# Designing a nanobody against an aldolase

The target is an aldolase from Alphaproteobacteria bacterium MarineAlpha5_Bin9.

Target sequence, possibly a single domain: MNTFDERKKGFEAKYINDQESEFKIRAKRNKLIGLWAAEIIKPSNVDEYVKQVRLSDLEEPGDEDIIKKLLDDFENSSQKISRNVIEEKLIELENLASEEFFNKKNN

Starting nanobody, numbered sequentially rather than by an antibody scheme: QVQLVESGGGLVQPGRSLRLSCAASGYINSFTGMAWYRQAPGKQRELVASIILAVYTDYADSVKGRFTISRDNGKNTVYLQMNSLKPEDTAVYYCNVRLKDYWGQGTQVTVSS

Here is the predicted structure of the unmutated complex.
């Protein structure tokens, strides 16, 4: 095996890991925001609710789809949770997901 | 202001258990991240366990299966249950609010014959 092949494999592994990092962090953030909302809404099936929150983040760049879903869900549960509170929680949970991911990676 | 007070440390023999508590005031809600760190003399502070939203936990490899982090939803208290303690667990244990530079004074755990 020559050094070119070894360098190519190293480069591809790093690139894949960077894409995997972004995907995993966002997936974890969406799970966490779903769990947060479930603690407030208290749905009968927490796992299914969290799944629906994660699925809402499908098509648009940014977080508009998940924010709209959470606003609707809180309103339907007679919870007075503002858009600003949701946005701040998304930022907090994304930062926690990122910190935990990179702490694992550097462990 | 956030204040963190650790308790529950002490001197114990190998194989015994301790339960640490961290009482937080002025900041903590049930939906934030908390962690336990430890620092042995002459060593870097290391992450021991973390918890997000009272249910999502993670552990350092050296403590997996022996330590459990937990949190009461209705209280600003996080716990570290430490079973099967070993001499290498000897350290000052600190709790920390993740993403913030808030630390308590720590609680000493010494595992020694």
């Amino acid at each position: 095996m020559n050094t070119f092949d070894e360098r190519k494999k190293g480069f591809e592994a790093k690139y894949i890991n960077d894409q995997e990092s972004e995907f995993k962090i966002r997936a974890k953030r969406n799970k966490l925001i779903g769990l947060w909302a479930a603690e407030i809404i208290k749905p009968s099936n927490v796992d299914e609710y969290v799944k629906q929150v994660r699925l809402s983040d499908l098509e648009e760049p940014g977080d508009e789809d998940i924010i709209k879903k959470l606003l609707d869900d809180f309103e339907n549960s007679s919870q007075k949770i503002s858009r600003n509170v949701i946005e701040e929680k998304l930022i907090e949970l994304e930062n926690l997901a990122s910190e935990e991911f990179f702490n694992k990676k550097n462990n | 202001q956030v204040q963190l007070v650790e308790s529950g440390g002490g001197l114990v023999q190998p194989g015994r258990s301790l339960r640490l508590s961290c009482a937080a005031s002025g900041y903590i809600n049930s939906f934030t991240g908390m962690a336990w760190y430890r620092q042995a003399p002459g060593k870097q502070r290391e992450l021991v366990a973390s918890i997000i939203l009272a249910v999502y936990t993670d552990y350092a490899d050296s403590v997996k299966g022996r330590f459990t982090i937990s949190r009461d939803n209705g209280k600003n208290t996080v716990y570290l249950q430490m079973n099967s303690l070993k001499p290498e667990d000897t350290a000052v244990y600190y709790c920390n609010v993740r993403l913030k530079d808030y630390w308590g004074q720590g609680t000493q755990v010494t595992v020694s014959s």

All structures and binding effects here are model predictions, and experiments might show otherwise.

## Mutant 1

What happens when the binder has leucine in place of Gly33, asparagine in place of Ile52, isoleucine in place of Leu53 and phenylalanine in place of Tyr56?

Result: Predicted binding is much weaker, so the starting design remains the reference. There, binder Ile52 and Leu53 cover the target's hydrophobic Leu32, Leu35, Trp36 and Leu96, while binder Tyr56 hydrogen-bonds to target Lys28. Polar asparagine may suit that patch poorly, and phenylalanine cannot make the bond, but the mutant has no reliable pose to check.

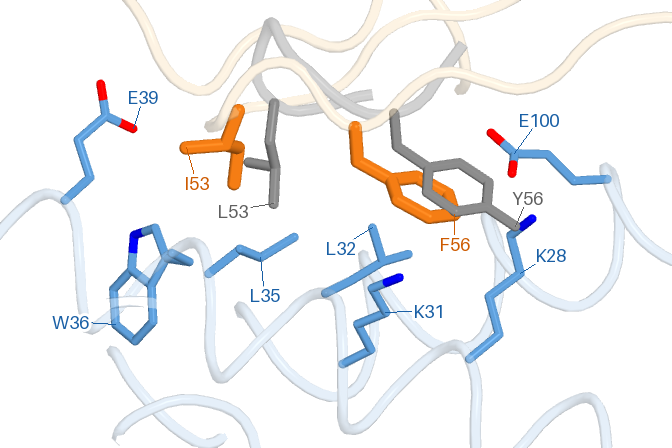
Phenylalanine in place of Tyr56 and isoleucine in place of Leu53 near target Lys28 and Trp36, with old side chains gray, new ones orange and target residues blue. The close-ups each come from a single predicted structure, whose polar contacts are dashed; a bond that most other predictions lack is treated as absent in the text.

## Mutant 2

What about asparagine in place of the binder's Thr32 and methionine in place of Leu53?

Result: Predicted binding is again far weaker. In the reference, binder Thr32 rests against target Glu92. The new contacts are uncertain, though flexible methionine may fit the hydrophobic patch less snugly than leucine.

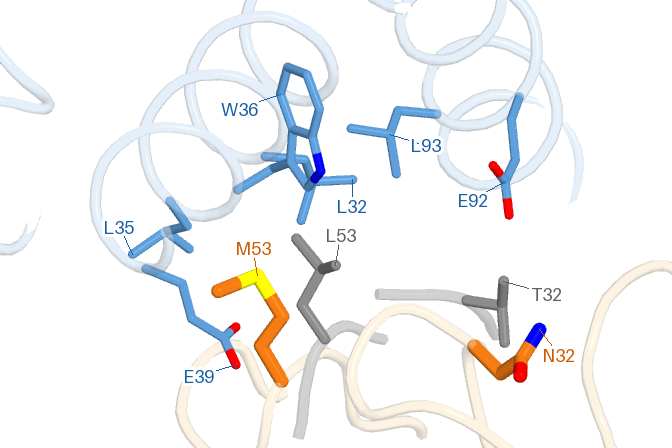
Methionine in place of Leu53 and asparagine in place of Thr32, near target Trp36 and Glu92.

## Mutant 3

How does the binder fare with proline in place of Thr32, leucine in place of Ile52, methionine in place of Arg98 and asparagine in place of Leu99?

Result: Predicted binding is stronger, and this mutant becomes the reference. Binder Pro32 reaches target Leu96 as well as Glu92, while binder Leu52 keeps isoleucine's partners, target Leu32 and Leu96. Binder Met98 lies against target Glu99 and Glu100, giving up arginine's salt bridge to Glu99 and contact with Leu96.

Binder Asn99 adds hydrogen bonds to target Glu99 and the backbone of Asn95 and Leu96. The pose shifts, and the binder's framework Tyr37 hydrogen-bonds to target Glu99 and Asn103. These bonds may outweigh the lost salt bridge, though no single change can take the credit.

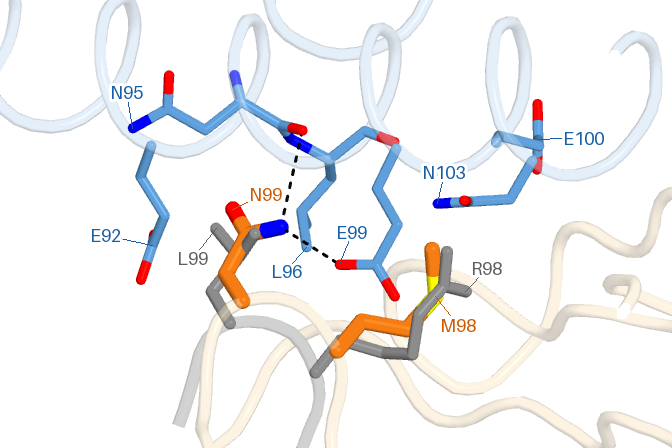
Asparagine in place of Leu99 and methionine in place of Arg98, near target Asn95, Leu96 and Glu99.

## Mutant 4

What follows from asparagine in place of the binder's Asp58 and aspartate in place of Asn99?

Result: Binding is predicted to be much weaker. No dependable pose emerges, but the changes remove binder Asp58's salt bridge to target Lys104 and may put a repelling negative charge beside target Glu99.

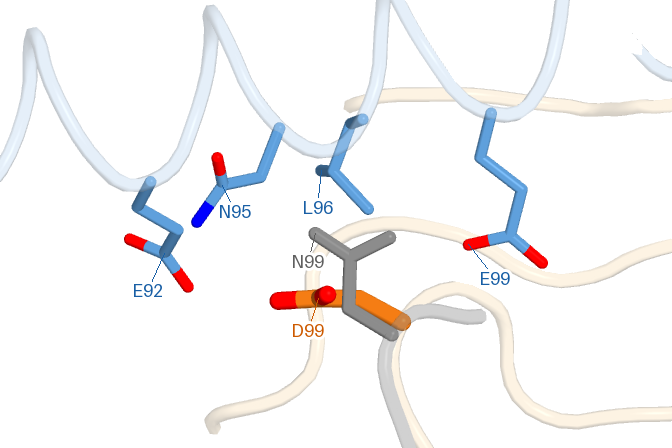
Aspartate in place of Asn99, near target Asn95 and Glu99.

## Mutant 5

What if the binder takes methionine in place of Phe31, threonine in place of Pro32, isoleucine in place of Leu52 and arginine in place of Met98?

Result: Predicted binding is far weaker. Three changes restore starting residues, suggesting that binder Asn99 needs its companions from mutant 3. However, the pose is unresolved, and binder Phe31 could support its loop despite having no consistent target contact.

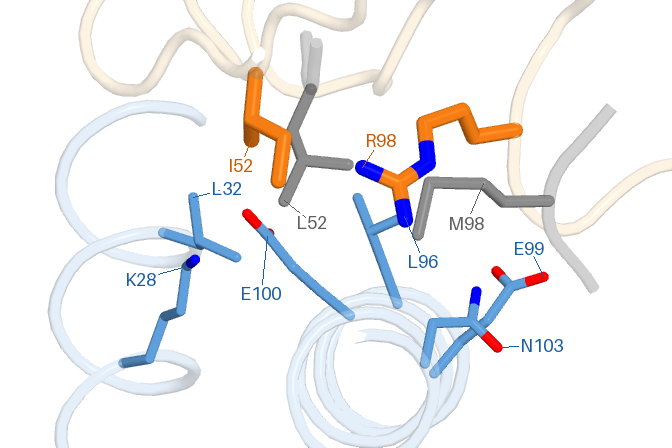
Isoleucine in place of Leu52 and arginine in place of Met98, near target Leu32, Leu96 and Glu99.

## Mutant 6

How about alanine in place of the binder's Pro32, histidine in place of Ser50, asparagine in place of Leu53 and proline in place of Asp58?

Result: This combination gives much weaker predicted binding. It cannot be placed reliably, but may disrupt binder Ser50's hydrogen bond to target Glu100 and binder Leu53's contact with target Leu32. Proline also cannot keep the salt bridge to target Lys104.

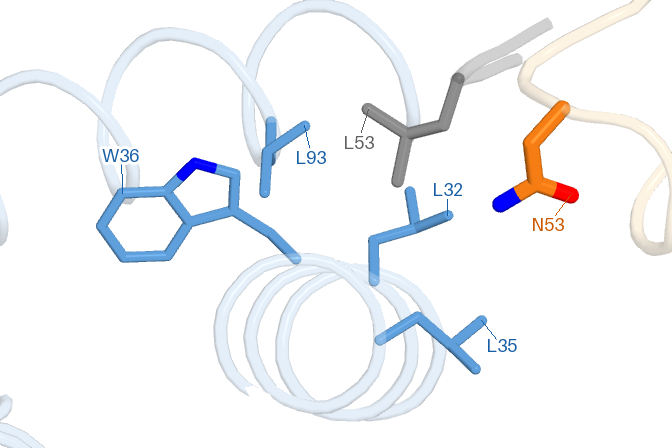
Asparagine in place of Leu53, overlaid on the reference pose near target Leu32 and Trp36.

## Mutant 7

What comes of asparagine in place of the binder's Asp58 with histidine in place of Asn99?

Result: Predicted binding is much weaker. Histidine's ring may not reproduce asparagine's hydrogen bonds along the target helix. The geometry is uncertain, and the lost salt bridge to target Lys104 could also contribute.

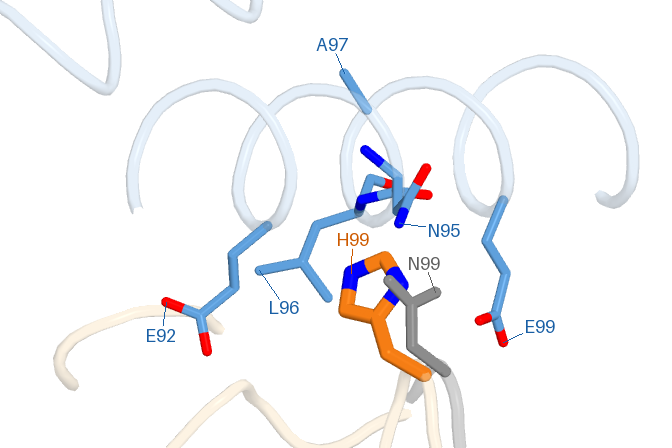
Histidine in place of Asn99, overlaid on the reference pose near target Asn95 and Glu99.

## Mutant 8

How does the binder respond to proline in place of both Gly33 and Ser50, phenylalanine in place of Tyr56 and leucine in place of Asn99?

Result: The prediction is far weaker binding. The changes remove side chains that hydrogen-bond to target Glu99 and Glu100, and the prolines may strain the binder's backbone. No trustworthy pose separates these explanations.

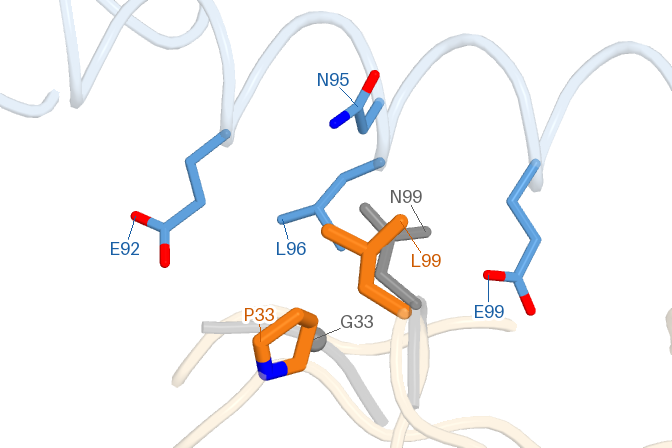
Leucine in place of Asn99 and proline in place of Gly33, overlaid on the reference pose near target Leu96 and Glu99.

## Mutant 9

What happens with aspartate in place of the binder's Tyr56 and asparagine in place of Asp58?

Result: Stronger predicted binding makes this the reference. Where binder Tyr56 leaned on target Leu35, aspartate forms salt bridges with target Lys28 and Lys31 and touches Leu32. Binder Asn58 trades a salt bridge for hydrogen bonds to target Glu100 and Lys104.

The negative charge seems better placed beside two lysines, although target Glu100 remains close and binder Tyr37 loses its bond to target Asn103. Since mutants 4 and 7 also carry Asn58, their setbacks more plausibly reflect losing binder Asn99.

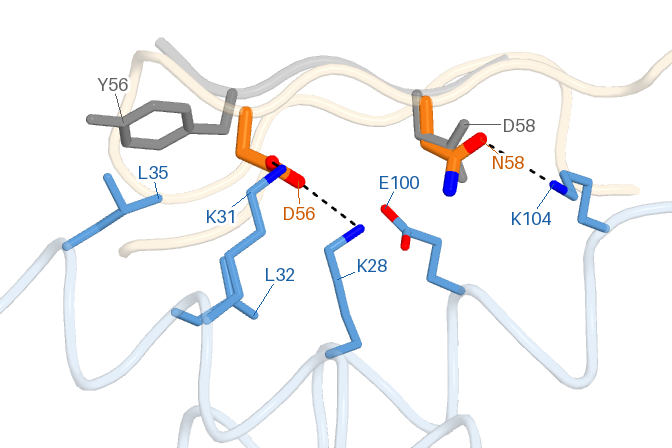
Aspartate in place of Tyr56 and asparagine in place of Asp58, near target Lys28, Lys31, Glu100 and Lys104.

## Mutant 10

What about lysine in place of the binder's Thr57 and serine in place of Asn96?

Result: Predicted binding is stronger, and both changes join the reference. Binder Asn96 only grazed target Glu99, and neither the old threonine nor either new residue consistently touches the target. The contacts do not explain this gain.

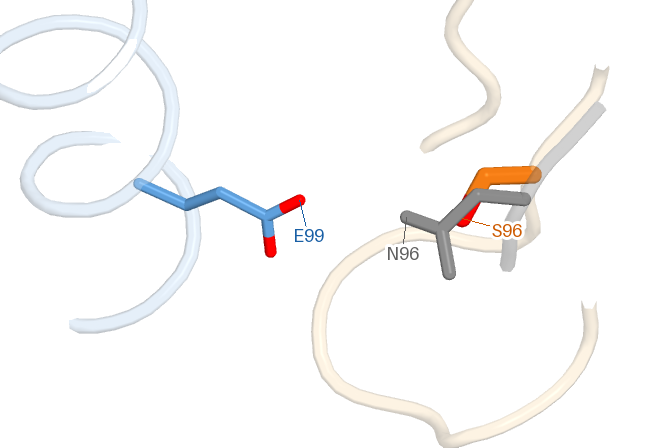
Serine in place of Asn96, shown with target Glu99.

## Mutant 11

What if the binder carries lysine in place of Gly33, glutamate in place of both Ser50 and Asp56, and glycine in place of Asn58?

Result: Predicted binding becomes much weaker. With the pose unsettled, plausible causes include repulsion between binder Glu50 and target Glu100, and the loss of binder Asn58's hydrogen bonds.

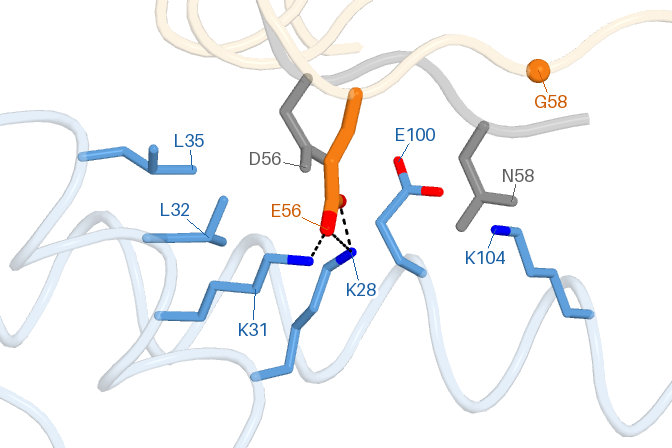
Glutamate in place of Asp56 and glycine in place of Asn58, near target Lys28, Lys31 and Glu100.

## Mutant 12

What is the effect of histidine in place of the binder's Ser50 and tyrosine in place of Leu53?

Result: Binding is predicted to be far weaker. Histidine keeps the hydrogen bond to target Glu100, and tyrosine adds target Leu35 and Glu39 to leucine's partners, Leu32, Trp36 and Leu93. However, binder Tyr37 loses its contacts with target Glu99 and Asn103, and binder Glu46 leaves target Lys105. The larger side chains may gain local contact at the framework's expense.

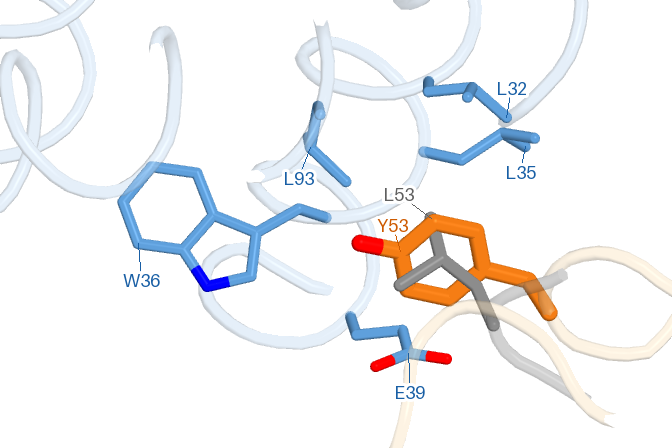
Tyrosine in place of Leu53, near target Leu35, Trp36 and Glu39.

## Mutant 13

How does the binder do with arginine in place of Met98 and valine in place of Asn99?

Result: Predicted binding is much weaker. Arginine could in principle pair with target Glu99 again, but no convincing pose appears. Branched, nonpolar valine may fit poorly where asparagine meets target Asn95 and Leu96.

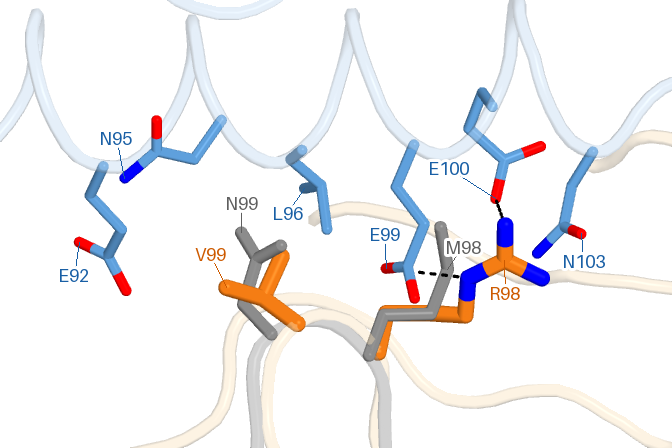
Valine in place of Asn99 and arginine in place of Met98, near target Asn95 and Glu99.

## Mutant 14

What follows from serine in place of the binder's Gly33, aspartate in place of Asn58, arginine in place of Met98 and leucine in place of Asn99?

Result: Far weaker binding is predicted. The new contacts are unknown, but binder Asp56 and Asp58 might together repel target Glu100. The mutant also undoes two of mutant 3's changes beside target Glu99.

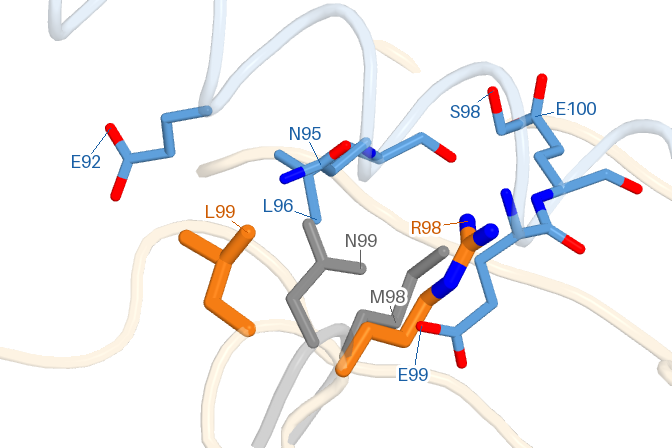
Leucine in place of Asn99 and arginine in place of Met98, overlaid on the reference pose near target Leu96 and Glu99.

## Mutant 15

How about lysine in place of the binder's Gly33, phenylalanine in place of Leu53, isoleucine in place of Val55 and serine in place of Asp56?

Result: Predicted binding is much weaker. Serine cannot keep the salt bridges to target Lys28 and Lys31, and the new lysine may crowd target Leu96. Without a credible pose, the cause remains open.

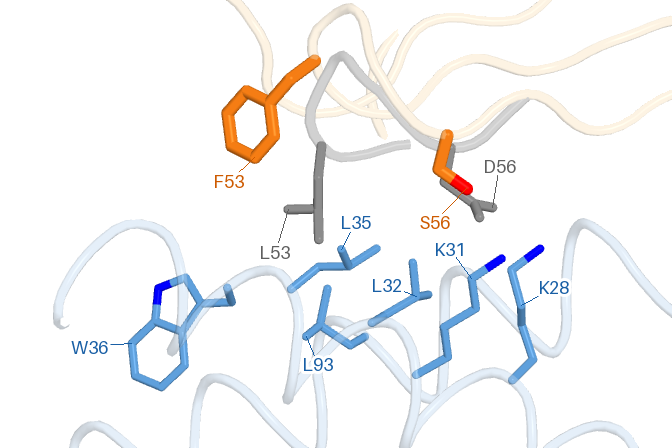
Phenylalanine in place of Leu53 and serine in place of Asp56, overlaid on the reference pose near target Lys28, Lys31 and Trp36.

## Mutant 16

What happens with methionine in place of the binder's Leu53, alanine in place of Val55, leucine in place of Asp56 and aspartate in place of Asn58?

Result: The mutant has far weaker predicted binding. Binder Leu56 touches target Lys28 and Lys31 without pairing with their charges. Binder Met53 retains only target Trp36, and binder Leu52 loses target Leu96. Binder Asp58 regains the salt bridge to target Lys104 but sits near negative Glu100, apparently a poor trade overall.

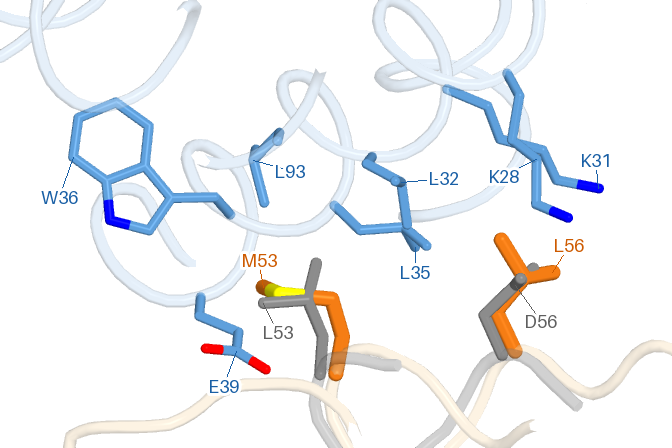
Leucine in place of Asp56 and methionine in place of Leu53, near target Lys28, Lys31 and Trp36.

## Mutant 17

What comes of glycine in place of the binder's Pro32 and lysine in place of Tyr59?

Result: Predicted binding is much weaker. The pose is uncertain, but glycine removes the ring that meets target Glu92 and Leu96 and may loosen the loop. Lysine could also repel target Lys104, which tyrosine only brushed.

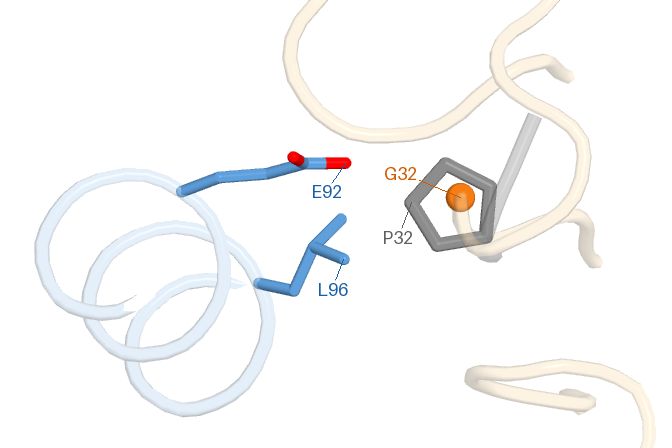
Glycine in place of Pro32, near target Glu92 and Leu96.

## What this target wants

Mutant 10 is the best design, combining the changes from mutants 3, 9 and 10. Its interface is confidently modelled, and its predicted binding is much stronger than the starting nanobody's.

Final sequence: QVQLVESGGGLVQPGRSLRLSCAASGYINSFPGMAWYRQAPGKQRELVASILLAVDKNYADSVKGRFTISRDNGKNTVYLQMNSLKPEDTAVYYCSVMNKDYWGQGTQVTVSS

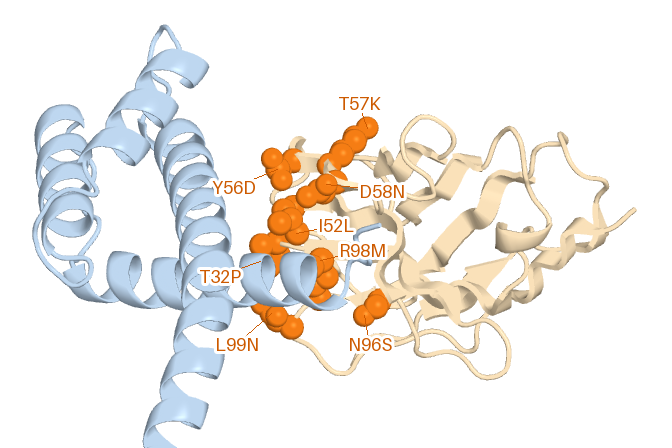
The final complex, with the target pale blue, the binder pale orange and side chains that differ from the start as orange spheres.

The predictions favor moderately sized nonpolar residues at binder Pro32, Leu52 and Leu53, covering target Leu32, Trp36, Leu93 and Leu96. They favor a negative binder Asp56 beside target Lys28 and Lys31, and neutral hydrogen-bonding groups, binder Ser50 and Asn58, facing target Glu100. Along the target helix from Asn95 to Asn103, the preferred binder residues are nonpolar Met98, small polar Asn99 and framework Tyr37.

The predictions disfavor combinations that replace binder Gly33, Ser50, Leu53 or Asn99, remove Asp56's charge, or add bulk while losing framework contacts. Because every mutant carries several changes, these preferences are best supported as a set.